# Mutating a nanobody against a Pelagicoccus acyl carrier protein

The target is acyl carrier protein from Pelagicoccus: MTSEDILVRIHKILTIDLDLAEGEEIAPDTNLIAEGFLDSINAMRLVSKIESEFDTKIPPRDLVPANFLSEQAMADYLARTLTPS

The starting nanobody, numbered sequentially along its chain: QVQLVESGGGLVQAGGSLRLSCAASGFTFSSSAMHWYRQAPGKEREWVAAISGRRGRTHYADSVKGRFTISRDNAKNTVYLQMNSLKPEDTAVYYCNVKPEDAESLFASYWGQGTQVTVSA

This is the structural model for those sequences.
């Protein structure tokens, strides 16, 4: 699975499944924390949805803002961890 | 050291208005998204509104859209919640919150002590 494929699926999670954007545009590099889209409560929902979507379990040490700061950050993290060659 | 101090709560009749303030210190306020939450007795804490740091973009829970307005004054390091058309179900302790980008955990954030809002029928 490529980073581009992962990015498309993350975008759908944010904008459709969780409806975090509320009709606003989210670009791949949009800072979700600084722009106020991501809070402590919906971050738990986001992680749960990602784990379900990609059939994975994110270790607690990786549950840090840097890995979830943007769609691109999440896609890069998942590409790195889902393809452990 | 991050500090958040809420004020402006009180007793108000249904249909009335209150403006809450949250004075912030100990972090780069102007670039940080700020949030309001509330917790009614016996209920879980509920997210209410957010305002982004850089663009002032606002977000609201459905239950308060059109009635509440979040705003900020970066010169005073203060975020506000203007609450209009108050209903008895808005009765809660209101909390200010910030989630720093450099926290050790995605779920970590900082909370104020809260300010009580009571809306009587």
């Amino acid at each position: 699975m490529t980073s581009e494929d992962i990015l498309v699926r993350i975008h759908k999670i944010l904008t459709i499944d969780l409806d975090l954007a509320e009709g606003e545009e989210i670009a791949p590099d949009t800072n979700l924390i600084a722009e106020g889209f991501l809070d402590s409560i919906n971050a738990m929902r986001l992680v749960s949805k990602i784990e379900s979507e990609f059939d994975t379990k994110i270790p607690p040490r990786d549950l840090v803002p840097a890995n979830f700061l943007s769609e691109q950050a999440m896609a890069d993290y998942l590409a790195r961890t889902l393809t452990p060659s | 050291q991050v500090q958040l101090v809420e004020s402006g709560g009180g007793l108000v009749q249904a249909g009335g208005s209150l403006r809450l303030s949250c004075a912030a210190s100990g972090f780069t306020f102007s670039s940080s998204a700020m949030h309001w939450y509330r917790q009614a007795p016996g209920k879980e804490r509920e997210w209410v509104a957010a305002i982004s740091g850089r663009r002032g973009r606002t977000h609201y829970a459905d239950s308060v859209k059109g009635r509440f307005t979040i705003s900020r004054d970066n010169a005073k390091n203060t975020v506000y919640l203007q609450m209009n058309s108050l209903k008895p179900e808005d009765t809660a302790v209101y909390y200010c919150n910030v989630k720093p980008e450099d926290a050790e955990s995605l779920f970590a954030s900082y909370w104020g002590q809260g300010t009580q809002v009571t809306v009587s029928a």

All structures and outcomes here are computed predictions, not experimental measurements.

## Trial 1: S31G, R55L and S105A

The binder's S31 (CDR1) grazes target A34, R55 (CDR2) grazes E35, and S105 (CDR3) lightly touches L63, V64 and P65. What do S31G, R55L and S105A do to the predicted interaction?

They loosen it, leaving no reliable pose. Such faint contacts don't explain the loss, and the starting design remains the running best.

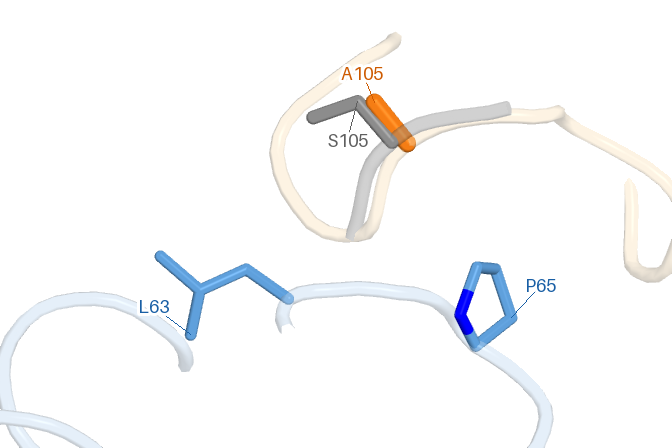
S105A near target L63 and P65, with the old side chain gray, the new one orange and target residues blue. The close-ups each come from a single predicted structure, whose polar contacts are dashed; the description keeps to bonds found in a majority of the models.

## Trial 2: A103L and F107Y

In CDR3, A103 brushes target P65, while F107 rests against A43, M44, V47 and L63 and hydrogen-bonds to S40 through the backbone. Is the A103L/F107Y variant predicted to be a poorer binder than the running best?

Yes, poorer, with no dependable placement on the target. Both mutations add bulk, but their effects can't be separated, and neither is kept.

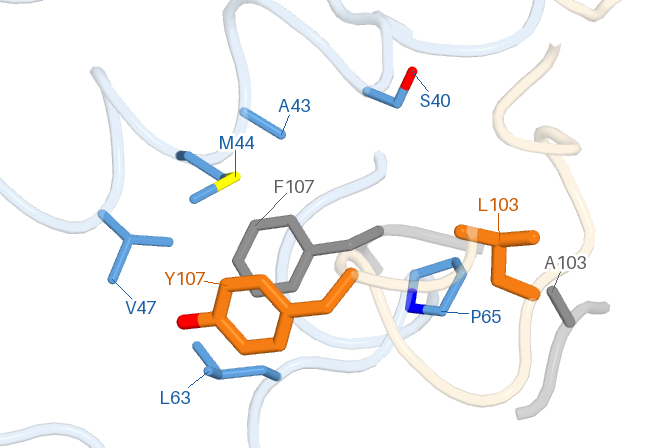
F107Y and A103L with target S40, A43, M44, V47, L63 and P65.

## Trial 3: G53V, K99A and S105I

G53 in CDR2 shares a backbone hydrogen bond with target A34. K99 in CDR3 lies against I33, D39 and S40, hydrogen-bonding to S40, and S105 skims L63 through P65. Do G53V, K99A and S105I weaken predicted binding?

Yes, it is weaker, and the pose is uncertain. Valine may strain a backbone suited to glycine, or alanine may cover too little of I33. All three are dropped.

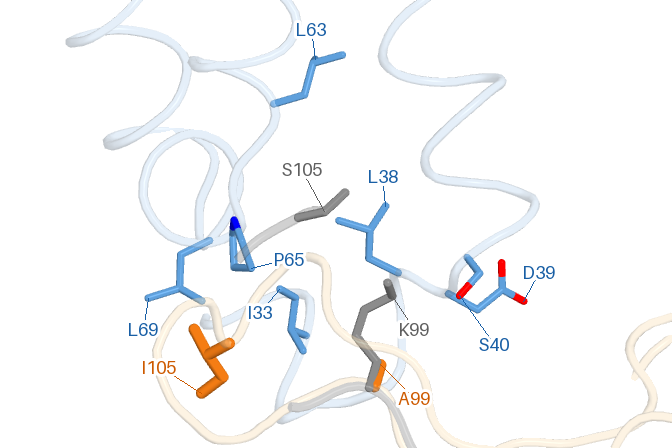
K99A and S105I overlaid on the earlier design's pose, near target I33, D39, S40, L63 and P65.

## Trial 4: L106V

L106 in CDR3 nestles among target A43, L63, V64 and F68, with a backbone hydrogen bond to L63. Is the L106V variant predicted to bind more tightly or more loosely?

More loosely, with no trustworthy pose. The shorter, branched valine may fit this hydrophobic patch less well from the loop as it stands. The running best is unchanged.

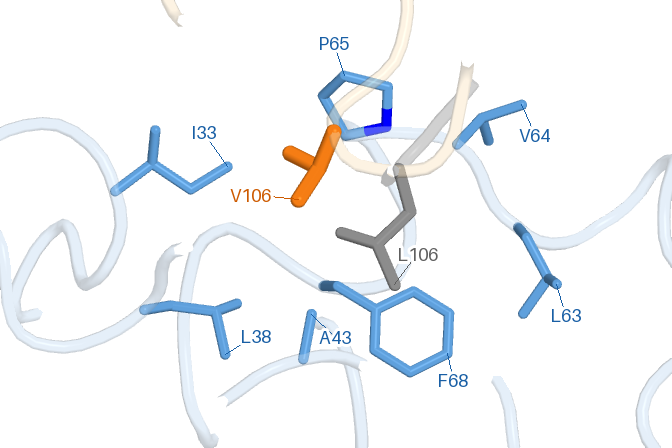
L106V among target A43, L63, V64, P65 and F68.

## Trial 5: H59L and K99L

H59 in CDR2 contacts target G36 and F37 and hydrogen-bonds to the E35 backbone. K99 meets I33, D39 and S40. With H59L and K99L, would predicted binding suffer?

No, it improves greatly, making this the running best. L59 sits against F37, and L99 against I33 and D39. Framework residues W47 and W111 gain contacts with target E22 and I41, although binder D62 now lies near the like-charged E22.

Both old side-chain hydrogen bonds go, as do F107's bond to S40 and L106's packing against L63. Covering F37 and I33 with hydrophobic side chains plausibly outweighs these losses, though the two leucines share the credit.

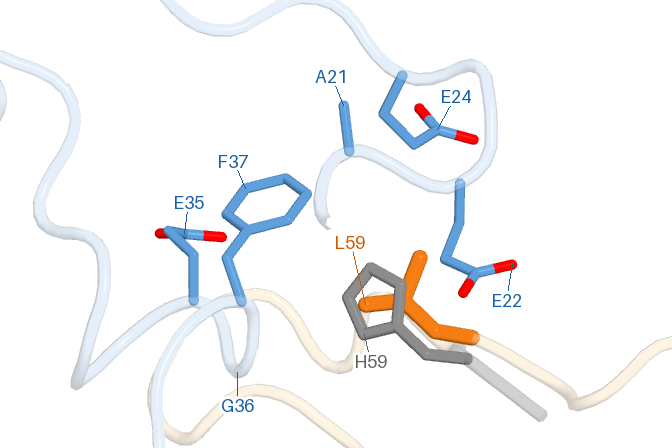
H59L near target E22, E24, E35, G36 and F37.

## Trial 6: R57N and L99N

R57 in CDR2 now leans on target E24 and F37 and forms a salt bridge with E35, while L99 covers I33 and D39. Do R57N and L99N improve predicted binding?

No, it declines sharply and the pose becomes unreliable, so both are discarded. The asparagines remove a positive charge beside two glutamates and a hydrophobic partner for I33, and either loss could matter.

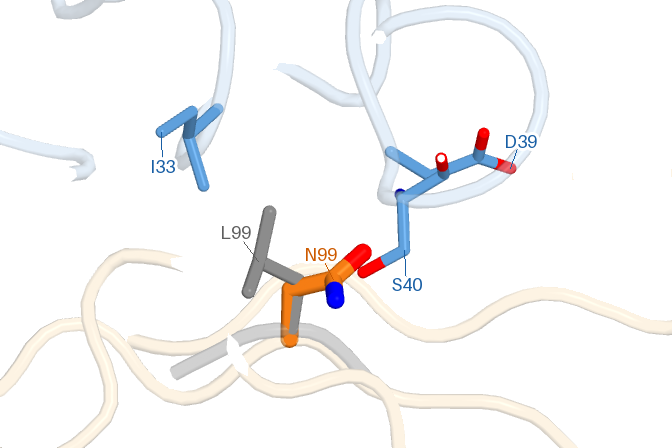
L99N overlaid on the earlier design's pose, with target I33, D39 and S40.

## Trial 7: A33M, R57H and L99Q

The binder's A33 in CDR1 touches target A34, R57 pairs with E35, and L99 meets I33 and D39. What do A33M, R57H and L99Q do to the modelled interaction?

They loosen it severely, and no convincing pose emerges. Methionine may crowd A34, histidine is shorter than arginine and mostly neutral, and glutamine is polar. None is carried forward.

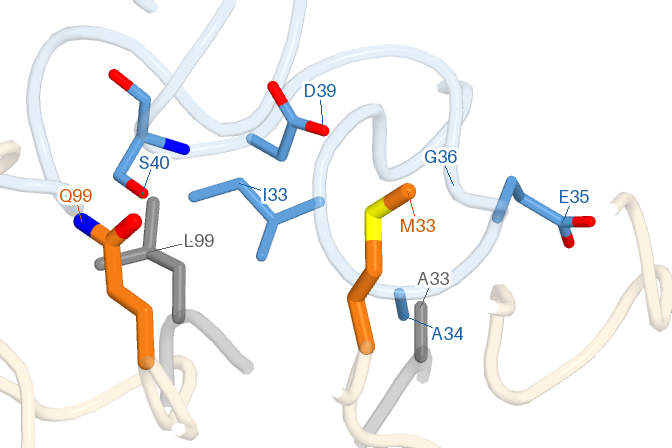
L99Q and A33M with target I33, A34, E35, D39 and S40.

## Trial 8: H35K and L99N

H35 in CDR1 lies against target G36 and D39, and L99 also touches D39. Is the H35K/L99N variant expected to be a poorer binder?

Yes, far poorer, with no settled pose, so the running best stands. Lysine might seem a natural partner for D39, but it arrives with the asparagine from trial 6 and can't be judged alone.

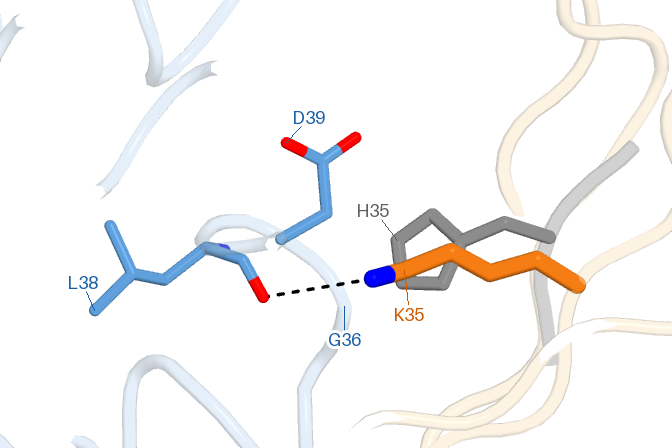
H35K beside target G36, L38 and D39.

## Trial 9: P100L, E104P and L106V

In CDR3, P100 grazes target P65 and E104 grazes V64. L106 contacts A43, V64 and F68 and keeps its backbone bond to L63. Do P100L, E104P and L106V make a weaker binder in the prediction?

Not weaker but stronger, and this becomes the running best. V106 meets A43, L63, P65 and F68 with the backbone bond intact, L100 and P104 touch the target only lightly, and binder A50 gains contact with G36.

L106V alone hurt the starting design, so context seems to matter. Moving the proline may reshape the loop to suit valine, though the earlier leucines could also contribute.

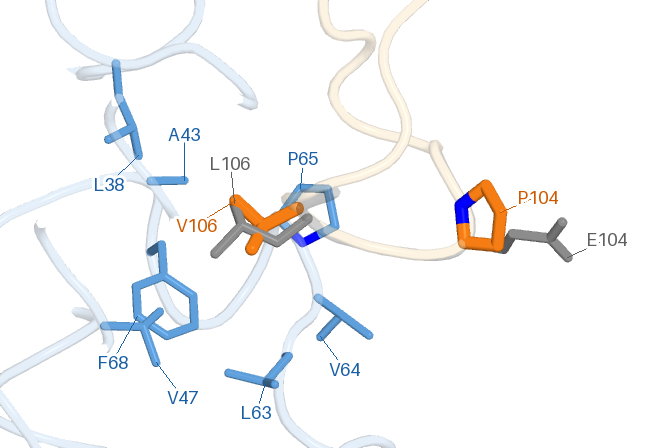
L106V and E104P with target A43, L63, V64, P65 and F68.

## Trial 10: L59I, S105A and S109R

L59 rests on target E24 and F37, S105 skims L63 through P65, and S109 in CDR3 hydrogen-bonds to S40. Do L59I, S105A and S109R give tighter or looser predicted binding?

Much looser, without a credible pose, and the set is dropped. Isoleucine branches closer to the backbone and may sit awkwardly on F37, or arginine may be too large beside S40.

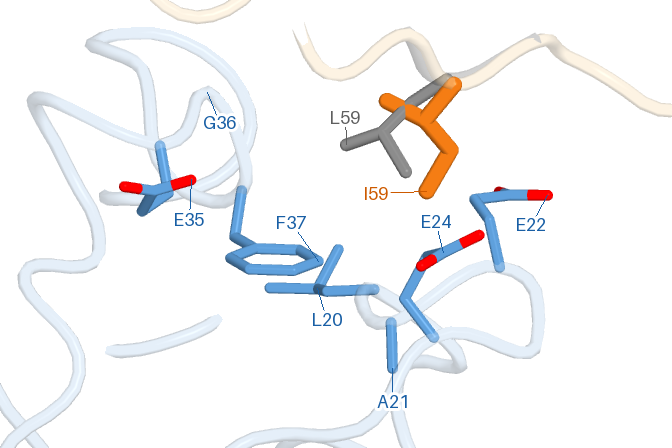
L59I overlaid on the earlier design's pose, near target E24, E35, G36 and F37.

## Trial 11: L59G and S109F

L59 again starts against target E24 and F37, and S109 is bonded to S40. Would modelled binding suffer with L59G and S109F?

Yes, badly, and the binder has no reliable placement. Glycine leaves nothing to cover F37, while phenylalanine may crowd S40. Either could be responsible, and neither is kept.

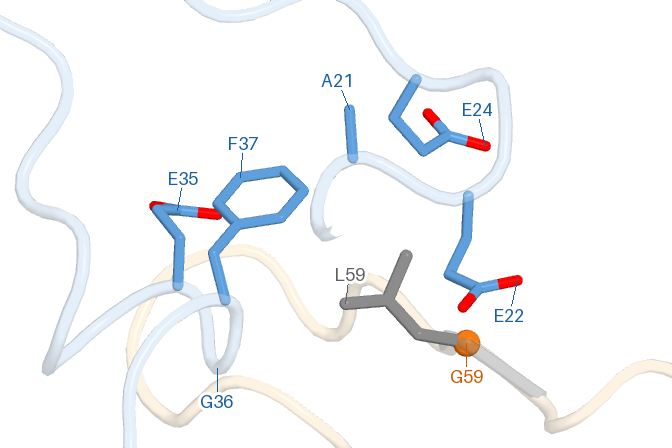
L59G overlaid on the earlier design's pose, near target E24, E35, G36 and F37.

## Trial 12: L99K and V106L

L99 contacts target I33 and D39, and V106 contacts A43, L63, P65 and F68. Does restoring the original residues with L99K and V106L improve predicted binding?

No, it falls steeply, so the running best holds. K99 still reaches I33 and D39, L106 trades P65 for V64, and binder H35 loses its packing against D39. These small shifts don't explain so large a drop, though burying a charge beside I33 may be costly.

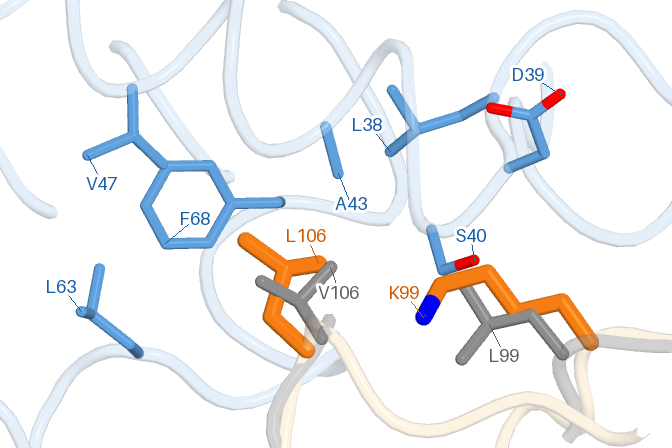
V106L and L99K with target D39, S40, A43, L63 and F68.

## Trial 13: S109G

S109 hydrogen-bonds to target S40, and S109G removes its side chain. What does that do to the computed interaction?

It tightens it, giving a new running best. G109 only brushes S40, but L99 now packs against that serine, while binder A50 eases off G36. The extra room or backbone freedom may let CDR3 settle more favorably, which would also fit the poor results of variants carrying arginine or phenylalanine here.

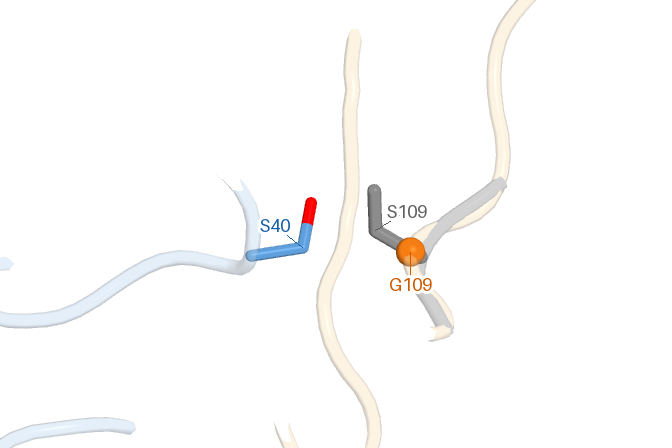
S109G beside target S40.

## Trial 14: F107Y

F107 lies across target A43, M44, V47 and L63. Is the F107Y variant predicted to be a poorer binder?

No, it is about equivalent, and the running best keeps phenylalanine. Tyrosine meets the same residues, though V106 loses contact with P65. The ring seems to do the work, with the hydroxyl merely tolerated. That casts suspicion on A103L in trial 2, although the background differed.

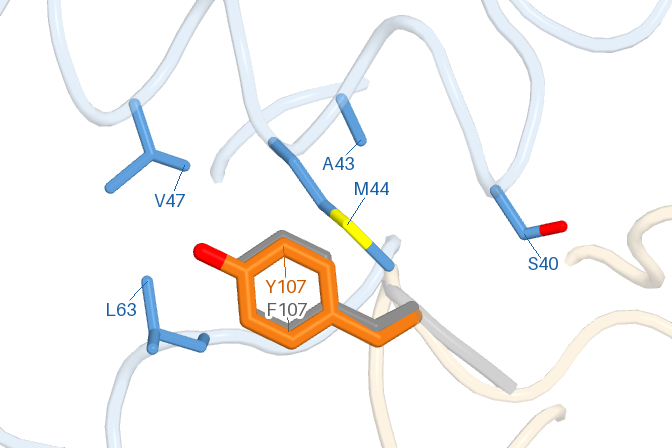
F107Y against target A43, M44, V47 and L63.

## Trial 15: A33S, A50Y and L99R

Binder A33 touches target A34, A50 in CDR2 grazes G36, and L99 covers I33, D39 and S40. Do A33S, A50Y and L99R weaken expected binding?

Yes, greatly, leaving the pose unresolved, and all are discarded. Tyrosine may not fit so near G36, and arginine puts a bulky charged group beside I33, but no single cause is isolated.

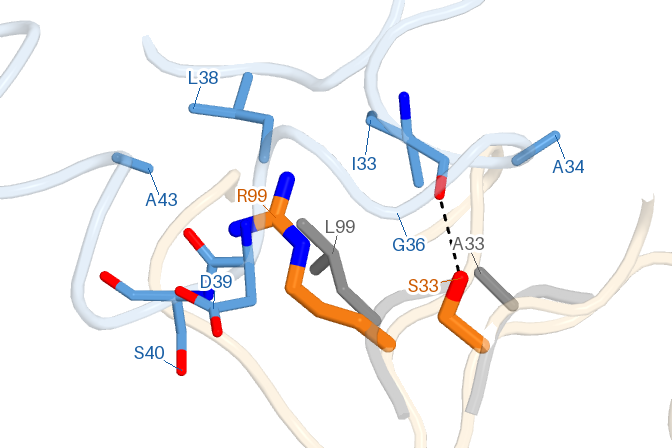
L99R and A33S with target I33, A34, D39 and S40.

## Trial 16: S31T, A103S and V106L

S31 and A103 lightly touch target A34 and P65 respectively, while V106 sits among A43, L63, P65 and F68. Do S31T, A103S and V106L give tighter or looser modelled binding?

Looser, so the running best stays. T31 and S103 remain peripheral. L106 keeps the backbone bond and gains V64, but stops packing against L63 and P65. That makes it the likeliest cause, if this version of the loop suits valine better.

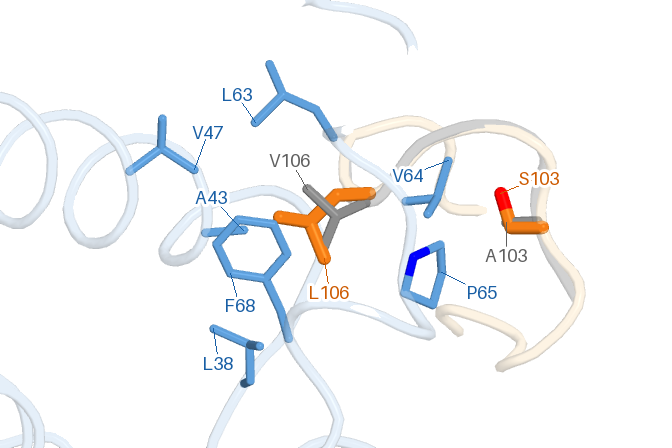
V106L and A103S with target A43, L63, V64, P65 and F68.

## Trial 17: L99Y

L99 lies against target I33, D39 and S40. With L99Y alone, would predicted binding suffer?

Yes, heavily, and leucine stays. Tyrosine keeps those contacts and adds L38, but binder V106 loses A43 and P65. The larger ring probably nudges CDR3 off the neighboring hydrophobic patch, so an added contact in one place costs fit in another.

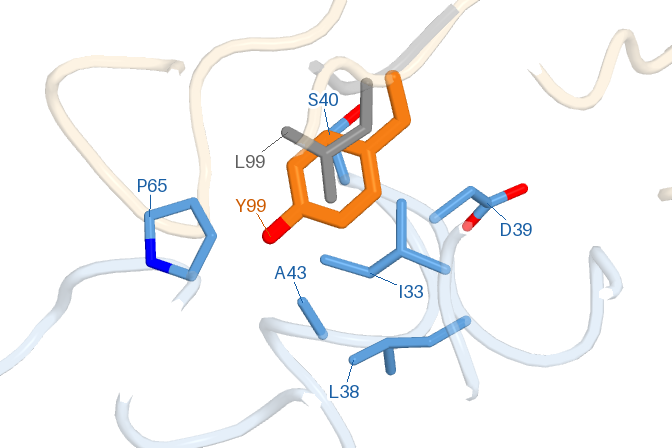
L99Y with target I33, L38, D39, S40, A43 and P65.

## Trial 18: S52A, E101L and S105A

S52 in CDR2 touches target E35. E101 in CDR3 hydrogen-bonds to N31 and rests against I33 and L69, and S105 skims L63 through P65. Do S52A, E101L and S105A improve predicted binding?

No, it declines sharply, with no dependable pose, and none is kept. Leucine cannot replace the hydrogen bond to N31, a plausible cause. However, S105A appears only in losing variants and is never tested alone.

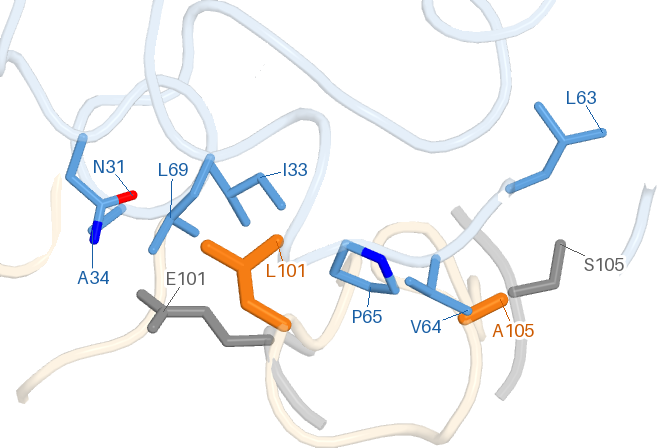
E101L and S105A overlaid on the earlier design's pose, near target N31, I33, L63, P65 and L69.

## The final design and what the target favors

The overall best comes from trial 13 and carries H59L, K99L, P100L, E104P, L106V and S109G. It is predicted to bind far better than the starting design, with a confidently modelled interface.

Its sequence: QVQLVESGGGLVQAGGSLRLSCAASGFTFSSSAMHWYRQAPGKEREWVAAISGRRGRTLYADSVKGRFTISRDNAKNTVYLQMNSLKPEDTAVYYCNVLLEDAPSVFAGYWGQGTQVTVSA

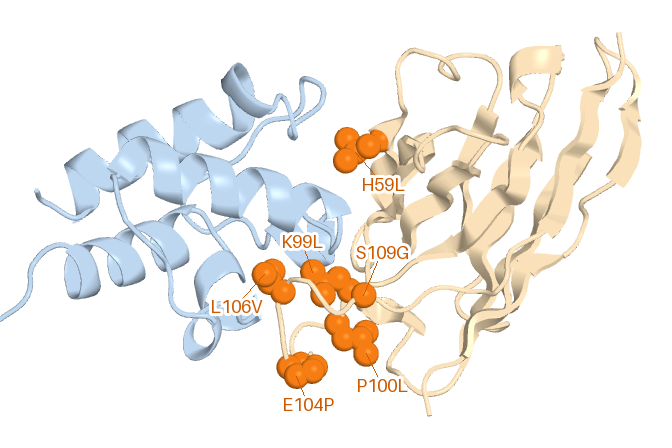
The whole final complex, with the target pale blue, the binder pale orange and side chains that differ from the start as orange spheres.

The predictions favor well-fitted hydrophobic side chains at the heart of the interface: leucine at binder position 59 against target F37, leucine at 99 against I33, and phenylalanine or tyrosine at 107 over A43, M44, V47 and L63. Position 106 bonds to the L63 backbone and packs against F68, with valine favored alongside L100 and P104 but leucine in the starting design. Glycine is preferred to serine at 109, despite the lost hydrogen bond.

Polar contacts surround this core. The binder's H35 and Y37 hydrogen-bond to target D39, R57 forms salt bridges with E24 and E35, E101 bonds to N31, and G53 pairs with the A34 backbone. None was mutated alone, so preserving them is prudent rather than proven.

The predictions argue most directly against tyrosine at 99. With less certainty, because other mutations came along, they also disfavor polar, charged or tiny residues there, isoleucine or glycine at 59, bulk at 109, and giving up the positive charge at 57.